A nanobody against the MBG domain-containing protein of Pseudomonas aeruginosa, step by step

The target is the MBG domain-containing protein from Pseudomonas aeruginosa, possibly one domain of it, numbered sequentially: ALLNVIADAKTKVYGDADPSLTYQVSGLKNGDTAGAVLNGGSLSRVAGENVGVYGINQGDLALNSGNYDLSYQGNNLTSA

The binder is a nanobody, also numbered sequentially, and its starting sequence is: EVQLVESGGGVVQPGGSLRLSCAASGSIFSIVEMAWYRQAPGKQRELVALIRGDGTTSSADSVKGRFTISRVNAKDTVYLQMNSLRPEDTALYYCYMEDEEGDLVTVYWGQGTLVTVSS

This is the structural model for those sequences.
């Protein structure tokens, strides 16, 4: 089955700490939870502190189940 | 936006106890799971204990009999009671929540609270 992981867009003010990176999961079957099918990994983002746009990457988030195929769609952290 | 705020971490001697708490705030639809994970330096983040929406719990073998997860539904707060702490329990402890609306599950992580077990 296809499991979609979609990163949420984030914003911050230059000089502030990064917000927590969050994501949404769709395609869970048979009452599976995201925690049961994923490995507890974290998203990451492109390094940098200047004002700008930084991609949010899959990081070490990965499947912990052979029943799914993972489709990751990233998003951006925007510093302004 | 939903935020998870952990508290209760600290420095404790081996054999000691700590209770972590995590308060969820914001627009929550239906919590299907809350959990605690931990990450020691240089290691992957690992599940410690979880509690599902129906109240059932599970915990990692390394902490069974020592750690207990519980939840206060009225406050959307989860606790981790940690007893008989060992140096290998030293880690950054993260709160985790799955919130479900329809077919969509949003996964939230806290920023972590540090637990150090040393003499």
């Amino acid at each position: 089955a296809l499991l979609n992981v979609i990163a949420d867009a984030k914003t911050k003010v230059y000089g502030d700490a990064d917000p927590s990176l969050t994501y949404q999961v769709s395609g869970l079957k048979n009452g599976d939870t995201a925690g049961a099918v994923l490995n507890g990994g974290s998203l990451s983002r492109v390094a940098g502190e200047n004002v700008g746009v930084y991609g949010i990457n899959q990081g070490d988030l990965a499947l912990n189940s052979g029943n799914y195929d993972l489709s990751y769609q990233g998003n951006n952290l925007t510093s302004a | 936006e939903v935020q998870l705020v952990e508290s209760g971490g600290g420095v404790v001697q081996p054999g000691g106890s700590l209770r972590l708490s995590c308060a969820a705030s914001g627009s929550i639809f239906s919590i299907v799971e809350m959990a605690w994970y931990r990450q020691a330096p240089g290691k992957q983040r690992e599940l410690v204990a979880l509690i599902r929406g129906d109240g059932t719990t599970s915990s990692a073998d390394s902490v069974k009999g020592r750690f207990t997860i519980s939840r206060v539904n009225a406050k959307d707060t989860v606790y981790l009671q940690m007893n008989s702490l060992r140096p290998e329990d030293t880690a950054l402890y993260y709160c985790y929540m799955e919130d479900e609306e329809g077919d969509l599950v949003t996964v939230y992580w806290g920023q972590g609270t540090l637990v150090t077990v040393s003499s």

All structures and outcomes here come from computation; nobody has made these binders or measured their binding, so every effect on affinity is a prediction.

Predicted affinity for the L104T variant goes up. Position 104 lies in CDR3, the third variable loop of the binder, where Leu104 packs against Gln24 of the target. Thr104 is smaller and more polar, yet it packs against the same Gln24, so the contacts alone do not explain the gain. L104T becomes the running best.

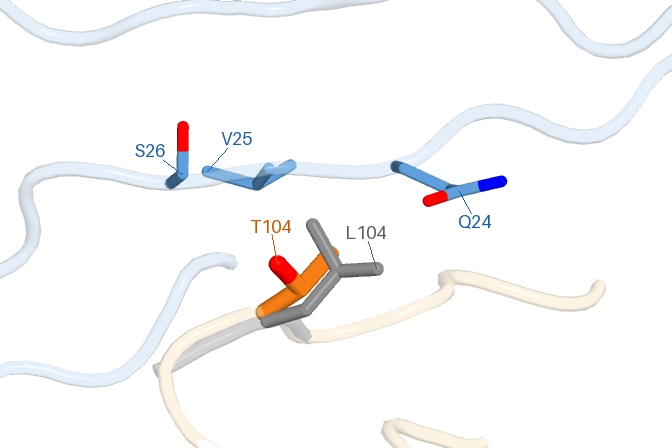
Close-up of L104T, with the old side chain in gray, the new one in orange and target residues Gln24, Val25 and Ser26 in blue. The close-ups each come from a single predicted structure, whose polar contacts are dashed; the discussion ignores those that don't recur across predictions.

If you make Y96I/T104S in this binder, both in CDR3, predicted binding to the target goes down sharply. In the running best, the Tyr96 side chain hydrogen-bonds to the backbone of target Gly35, and Thr104 packs on Gln24. The model finds no reliable placement for the variant, so its new contacts cannot be read. Isoleucine has no polar group to replace the tyrosine hydroxyl, which may contribute, but the two mutations are not separated. The running best stays.

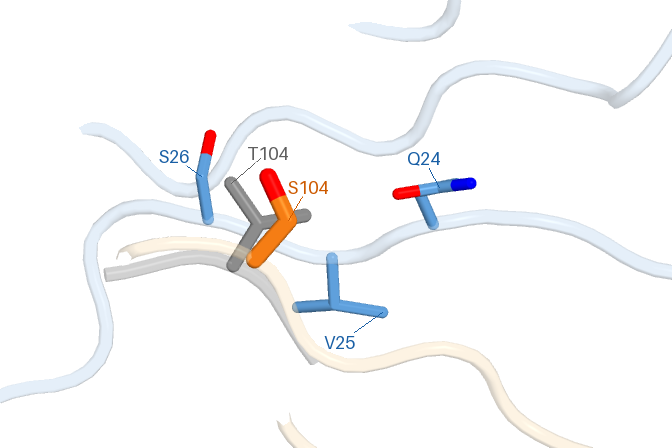
Close-up of T104S, with target residues Gln24, Val25 and Ser26.

Consider Y96F/V105E, again in CDR3. Relative to the running best, the predicted affinity of this binder for the target is greatly lowered. Val105 pairs backbone to backbone with target Val25 and packs its side chain on Leu28. Glutamate would bring a charge to that greasy contact, a plausible source of trouble. Phe96 also lacks the hydroxyl of Tyr96, and with no dependable pose the blame cannot be divided. The running best is unchanged.

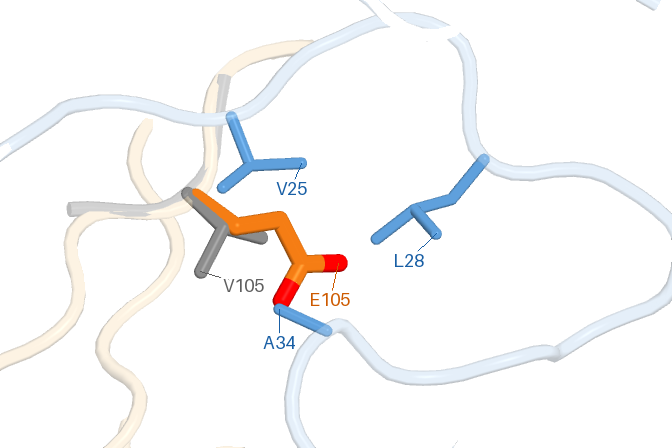
Close-up of V105E, with target residues Val25, Leu28 and Ala34.

R52I/Y96F/D103F, one mutation in CDR2 and two in CDR3, is expected to weaken binding severely. Here the pose can be read. Phe96 packs on target Gly35 but no longer hydrogen-bonds to its backbone, as expected without the hydroxyl. Arg52 only grazes Gly31 and Thr33, and Ile52 has no steady contact; residue 103 brushes Val25 and Ser26 before and after. Elsewhere, Glu33 stops packing on Thr33 and Arg45 loses a hydrogen bond to the Gly40 backbone. The variant is dropped, with no single mutation identified as the cause.

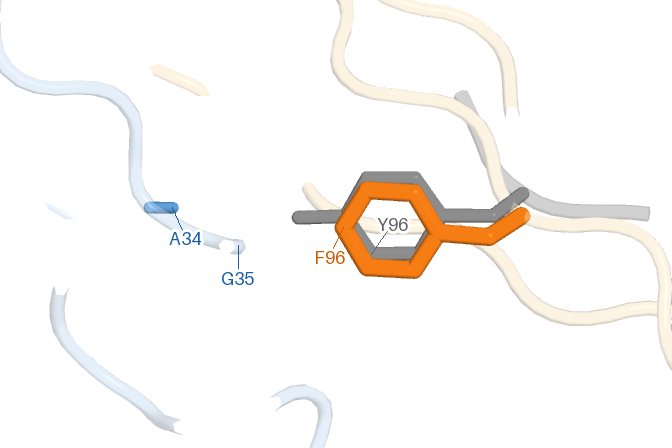
Close-up of Y96F, with target residues Ala34 and Gly35.

Incorporating R52Y/V107H/Y108K will, by prediction, reduce affinity by a large margin. Val107, in CDR3, pairs through its backbone with target Tyr23 and packs on it, while its neighbor Tyr108 packs on Thr22. Histidine is bulkier and more polar than valine, and lysine swaps an aromatic ring for a flexible charged chain; either could disturb this edge. The computed complex is too uncertain to show which matters, or whether R52Y does. The running best carries on.

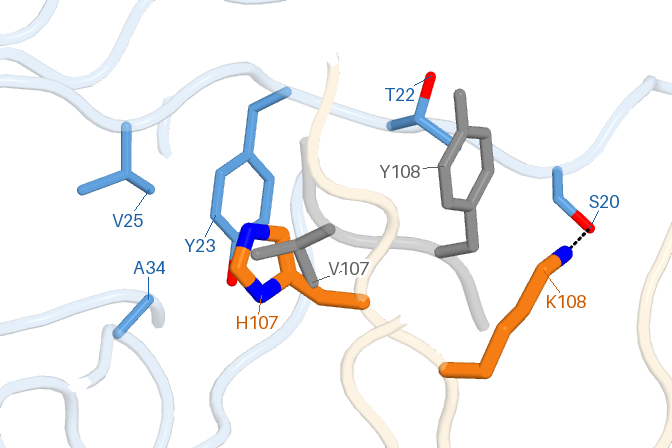
Close-up of V107H and Y108K, with target residues Ser20, Thr22, Tyr23, Val25 and Ala34.

Predicted affinity for the E33L/V105F/Y108Q variant goes down steeply. Glu33, in CDR1, hydrogen-bonds to target Thr33 and packs on it, and leucine cannot keep that hydrogen bond. Phe105 is much larger than the valine that packs on Leu28, and Gln108 lacks the ring that rests on Thr22. Any of these could hurt, but the variant has no trustworthy pose to settle it. The running best stands.

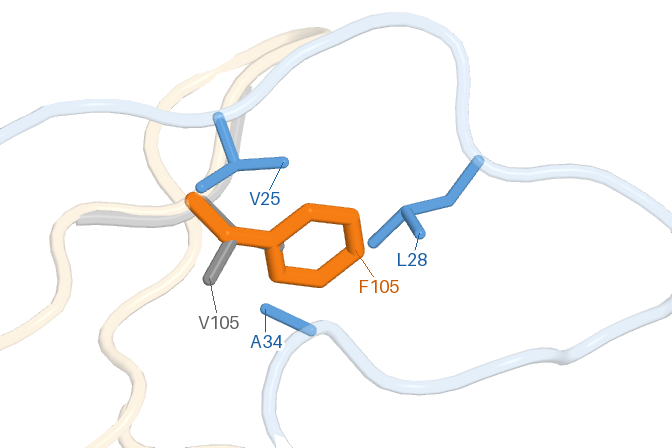
Close-up of V105F, with target residues Val25, Leu28 and Ala34.

If you make E33A/T104I in this binder, predicted binding to the target goes down. Ile104 packs on target Gln24 just as Thr104 does. The visible change is in CDR1, where Ala33 merely skims Thr33 and the hydrogen bond is gone. Alanine is short and uncharged, so the loss of Glu33 is the likelier cause, though the pair was tried only together. The running best is kept.

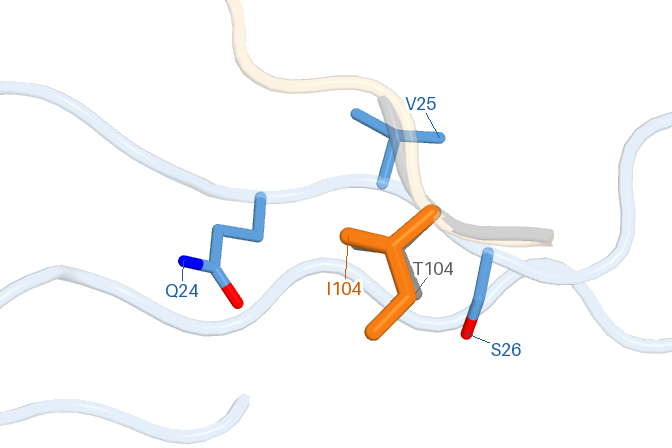
Close-up of T104I, with target residues Gln24, Val25 and Ser26.

Consider E33D/Y96P/V105I. Relative to the running best, the predicted affinity of this binder for the target is lowered a great deal. Asp33 keeps the charge of glutamate but is shorter, so it may not reach target Thr33 as well. Pro96 loses the tyrosine side chain that bonds to the Gly35 backbone, and Ile105 is slightly larger than the valine on Leu28. No clear binding arrangement emerges, so the shares remain unknown. The running best does not move.

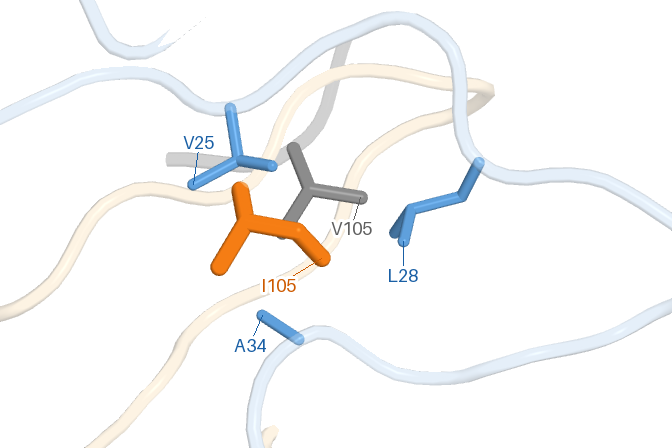
Close-up of V105I, with target residues Val25, Leu28 and Ala34.

E33D/R52D/E98K is expected to weaken binding heavily. Glu98, in CDR3, packs on target Thr33 and Ala34, and its side chain hydrogen-bonds to the backbone of Ala34 and Gly35. Lysine reverses the charge there, which probably suits those bonds poorly. Asp33 is again the shorter acid, and R52D also reverses a charge. With no usable pose, the three effects stay tangled, and the running best remains.

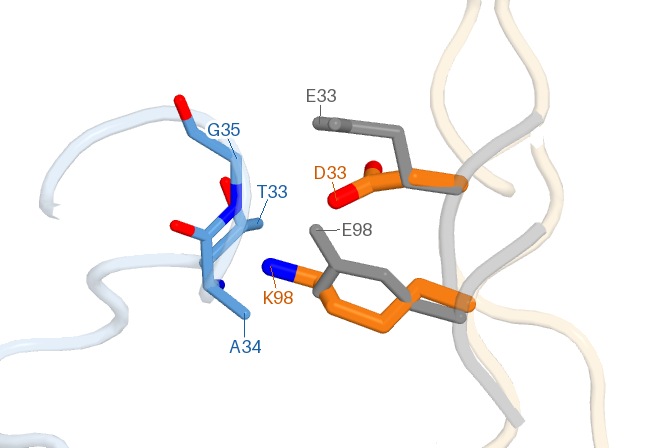
Close-up of E98K and E33D, the variant laid onto the earlier design's pose, with target residues Thr33, Ala34 and Gly35.

Incorporating E33D/E98K/V105L will, by prediction, reduce affinity greatly. E33D and E98K appear together again, now with Leu105 in place of the valine that packs on target Leu28. The charge reversal at 98 remains a reasonable suspect, but the variant's position on the target is unresolved and no mutation is isolated. The running best is still the L104T design.

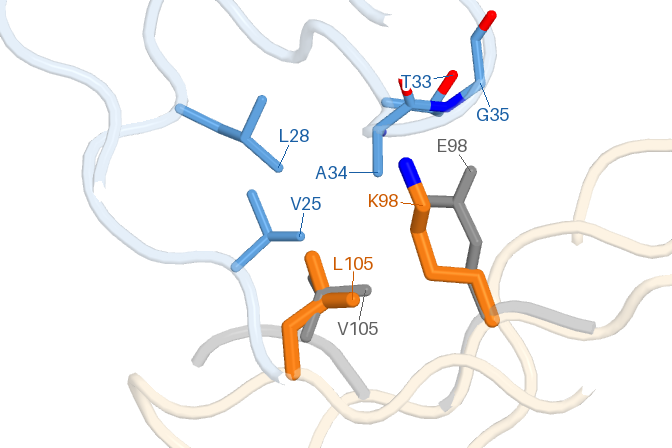
Close-up of V105L and E98K, the variant laid onto the earlier design's pose, with target residues Val25, Leu28, Thr33, Ala34 and Gly35.

Predicted affinity for the E33L/T104Y variant goes down. Tyr104 is large and aromatic, and it packs on target Ser26 as well as Gln24. Leu33, by contrast, has only a faint contact with Thr33 and no hydrogen bond. The added contact in CDR3 evidently does not make up the difference; losing the polar, charged Glu33 may be why. The variant is set aside.

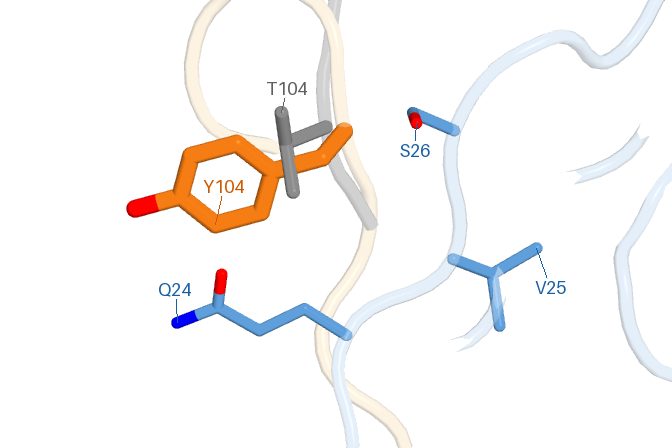
Close-up of T104Y, with target residues Gln24, Val25 and Ser26.

If you make R52N/Y96F in this binder, predicted binding to the target goes down markedly. Arg52 of CDR2 touches target Gly31 and Thr33 only lightly, whereas Tyr96 holds the Gly35 backbone through its side chain. Losing the hydroxyl at 96 is a plausible reason, but Asn52 is also shorter and uncharged, and the model gives no firm pose to compare. The running best persists.

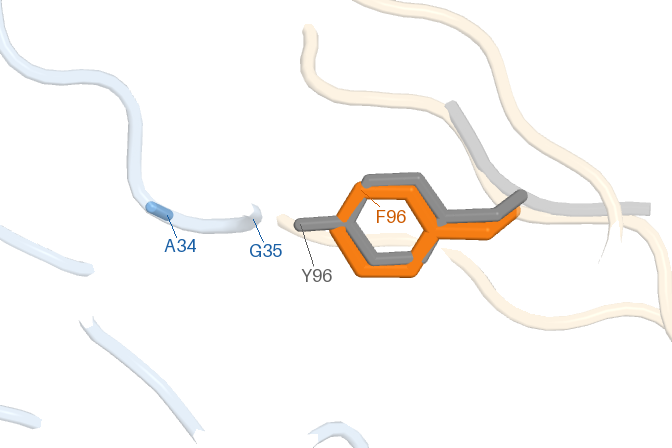
Close-up of Y96F, with target residues Ala34 and Gly35.

Consider V107T, a single CDR3 mutation. Relative to the running best, the predicted affinity of this binder for the target is lowered. Thr107 keeps the backbone pairing and packing with target Tyr23, and its side chain adds a hydrogen bond to the Tyr23 backbone. Arg45 also gains a bond to the Gly41 backbone, and Tyr96 packs on Gly35. These contacts look richer, so they do not explain the drop. The running best keeps Val107.

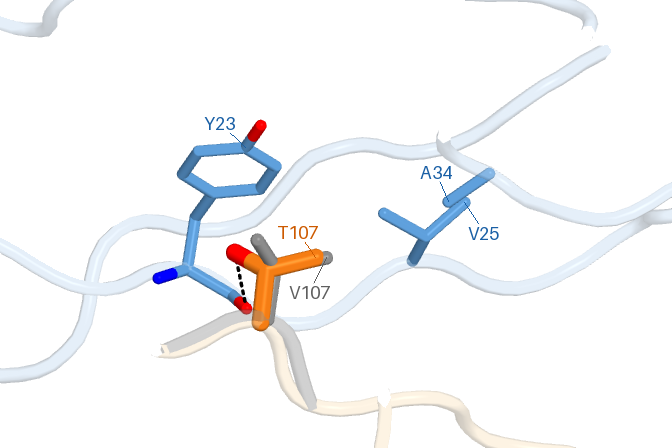
Close-up of V107T, with target residues Tyr23, Val25 and Ala34.

S58K/T104I is expected to improve binding. Residue 58, in CDR2, has no steady target contact as serine or as lysine, and Ile104 packs on Gln24 as Thr104 did. The differences lie elsewhere: side chains of Arg45, Trp109 and Gln111 gain hydrogen bonds to the Gly41 backbone, Tyr23 and the Asp18 backbone, respectively. Those bonds fit the prediction, but which mutation brings them is unclear. This variant becomes the running best.

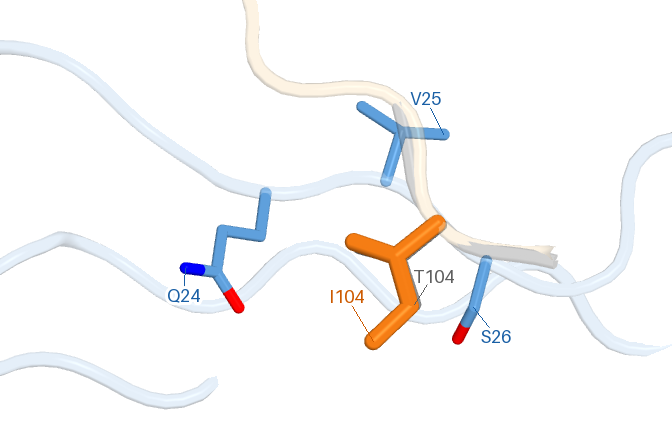
Close-up of T104I, with target residues Gln24, Val25 and Ser26.

Incorporating E33Q/I104Y will, by prediction, reduce affinity. Gln33 is close to glutamate in size but uncharged, and it only brushes target Thr33 and Gly35, where Glu33 packed on Thr33. Tyr104 still packs on Gln24. Meanwhile Val105 stops packing on Leu28, and the bonds from Arg45 to Gly41 and from Gln111 to Asp18 disappear. The bulk of Tyr104 may play a part, but the two mutations are not separated. The running best holds.

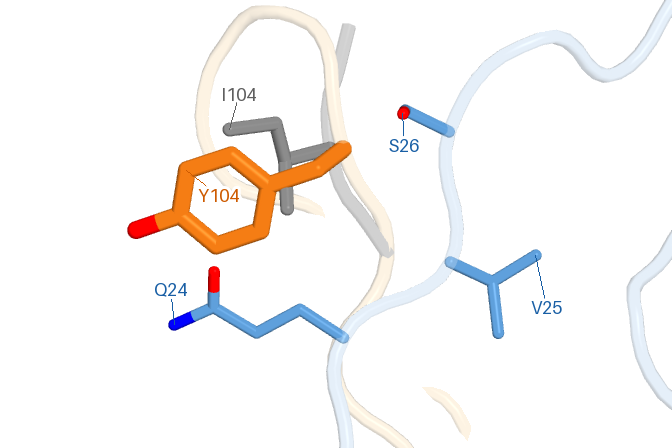
Close-up of I104Y, with target residues Gln24, Val25 and Ser26.

Predicted affinity for the D103E/I104L variant goes down sharply. Residue 103 grazes target Val25 and Ser26 either way. Leu104, though the same size as isoleucine, makes only fleeting contact with Gln24, Val25 and Ser26, where Ile104 packed firmly on Gln24. The different branching of the two side chains may matter, although D103E cannot be excluded. The running best keeps Asp103 and Ile104.

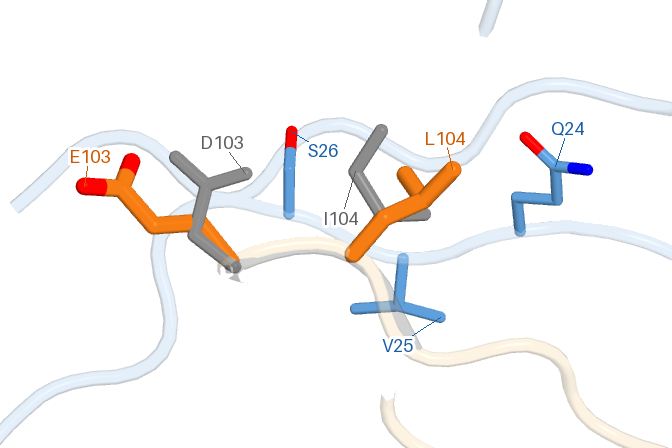
Close-up of I104L and D103E, with target residues Gln24, Val25 and Ser26.

If you make F29S/V32T/V107T in this binder, predicted binding to the target goes up. Ser29, in CDR1, has no steady contact, like Phe29 before it, and Thr32 just touches target Thr33. Thr107 again adds a side-chain bond to the Tyr23 backbone. Tyr96 now packs on Gly35, Trp109 packs on Thr22, and the Gly110 backbone bonds to Ser20, while Tyr108 loosens from Thr22 and Gln111 loses its bond to Ser20. The net effect is favorable, but its source is not isolated. This becomes the running best.

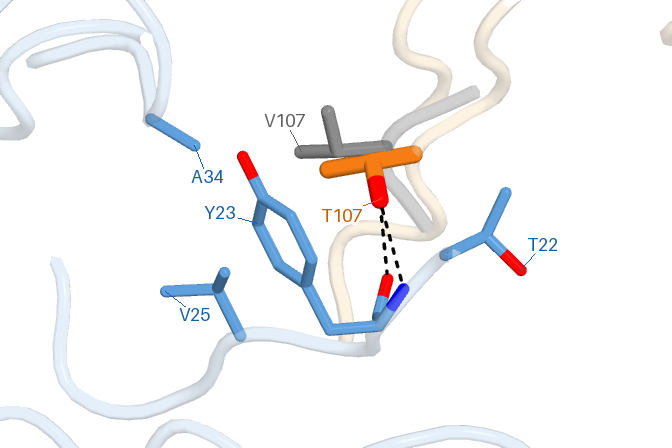
Close-up of V107T, with target residues Thr22, Tyr23, Val25 and Ala34.

Consider Y108F. Relative to the running best, the predicted affinity of this binder for the target is neither raised nor lowered appreciably. Tyr108 barely meets target Thr22, and Phe108 does the same. The ring is kept and only the hydroxyl goes, so that hydroxyl appears to contribute little here. The running best keeps Tyr108.

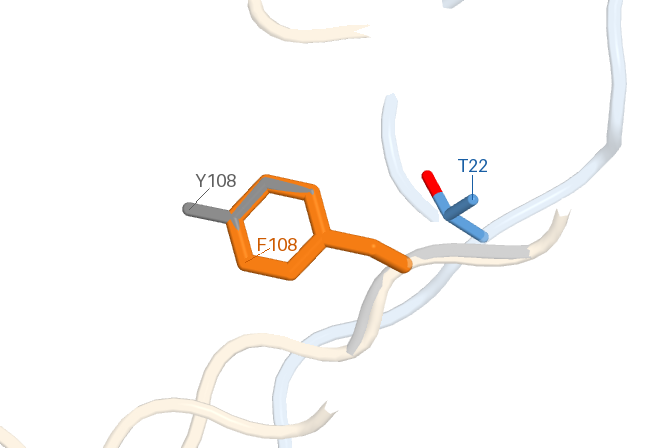
Close-up of Y108F, with target residue Thr22.

The best design overall is therefore the F29S/V32T/V107T variant, which also carries S58K and Ile104. It is predicted to bind far better than the starting nanobody, and its sequence is: EVQLVESGGGVVQPGGSLRLSCAASGSISSITEMAWYRQAPGKQRELVALIRGDGTTKSADSVKGRFTISRVNAKDTVYLQMNSLRPEDTALYYCYMEDEEGDIVTTYWGQGTLVTVSS

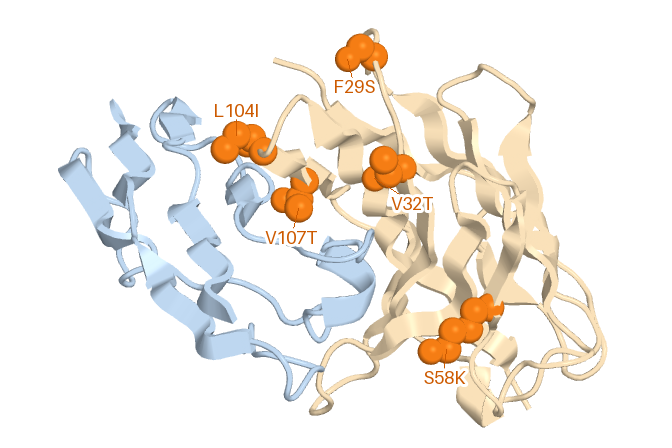
The whole final complex, with the target in pale blue, the binder in pale orange and the side chains that differ from the start as orange spheres.

What this target wants, as far as the predictions go, is a CDR3 that lines up with its strand at Tyr23 to Val25. Val105 and residue 107 pair with it through their backbones. At 105 the predictions favor valine, which also packs on Leu28; glutamate, phenylalanine, isoleucine and leucine all came in variants that fared far worse, though never alone. At 107, threonine is favored only in the final context, since by itself it lowered predicted affinity in an earlier one. At 104, threonine and isoleucine are the better choices against Gln24, while serine, tyrosine and a return to leucine appeared only in weaker combinations.

Around target Thr33 to Gly35, keep acids at 33 and 98. Alanine, aspartate, leucine and glutamine at 33 all accompanied losses, which suggests that both the length and the charge of glutamate help. Lysine at 98 is best avoided, although it was tried only alongside E33D. Tyrosine is the safe choice at 96, and an aromatic ring, with or without its hydroxyl, at 108. Changes at Arg52 always came with losses, but never alone, so its role stays open.

The framework contributes too: Glu1 forms a salt bridge with Lys10, Arg45 bonds to the Gly40 backbone and Ser42, and Trp109, Gly110 and Gln111 hold the stretch from Asp18 to Tyr23. None of these was mutated, so the predictions favor leaving them in place, without showing how much each is worth.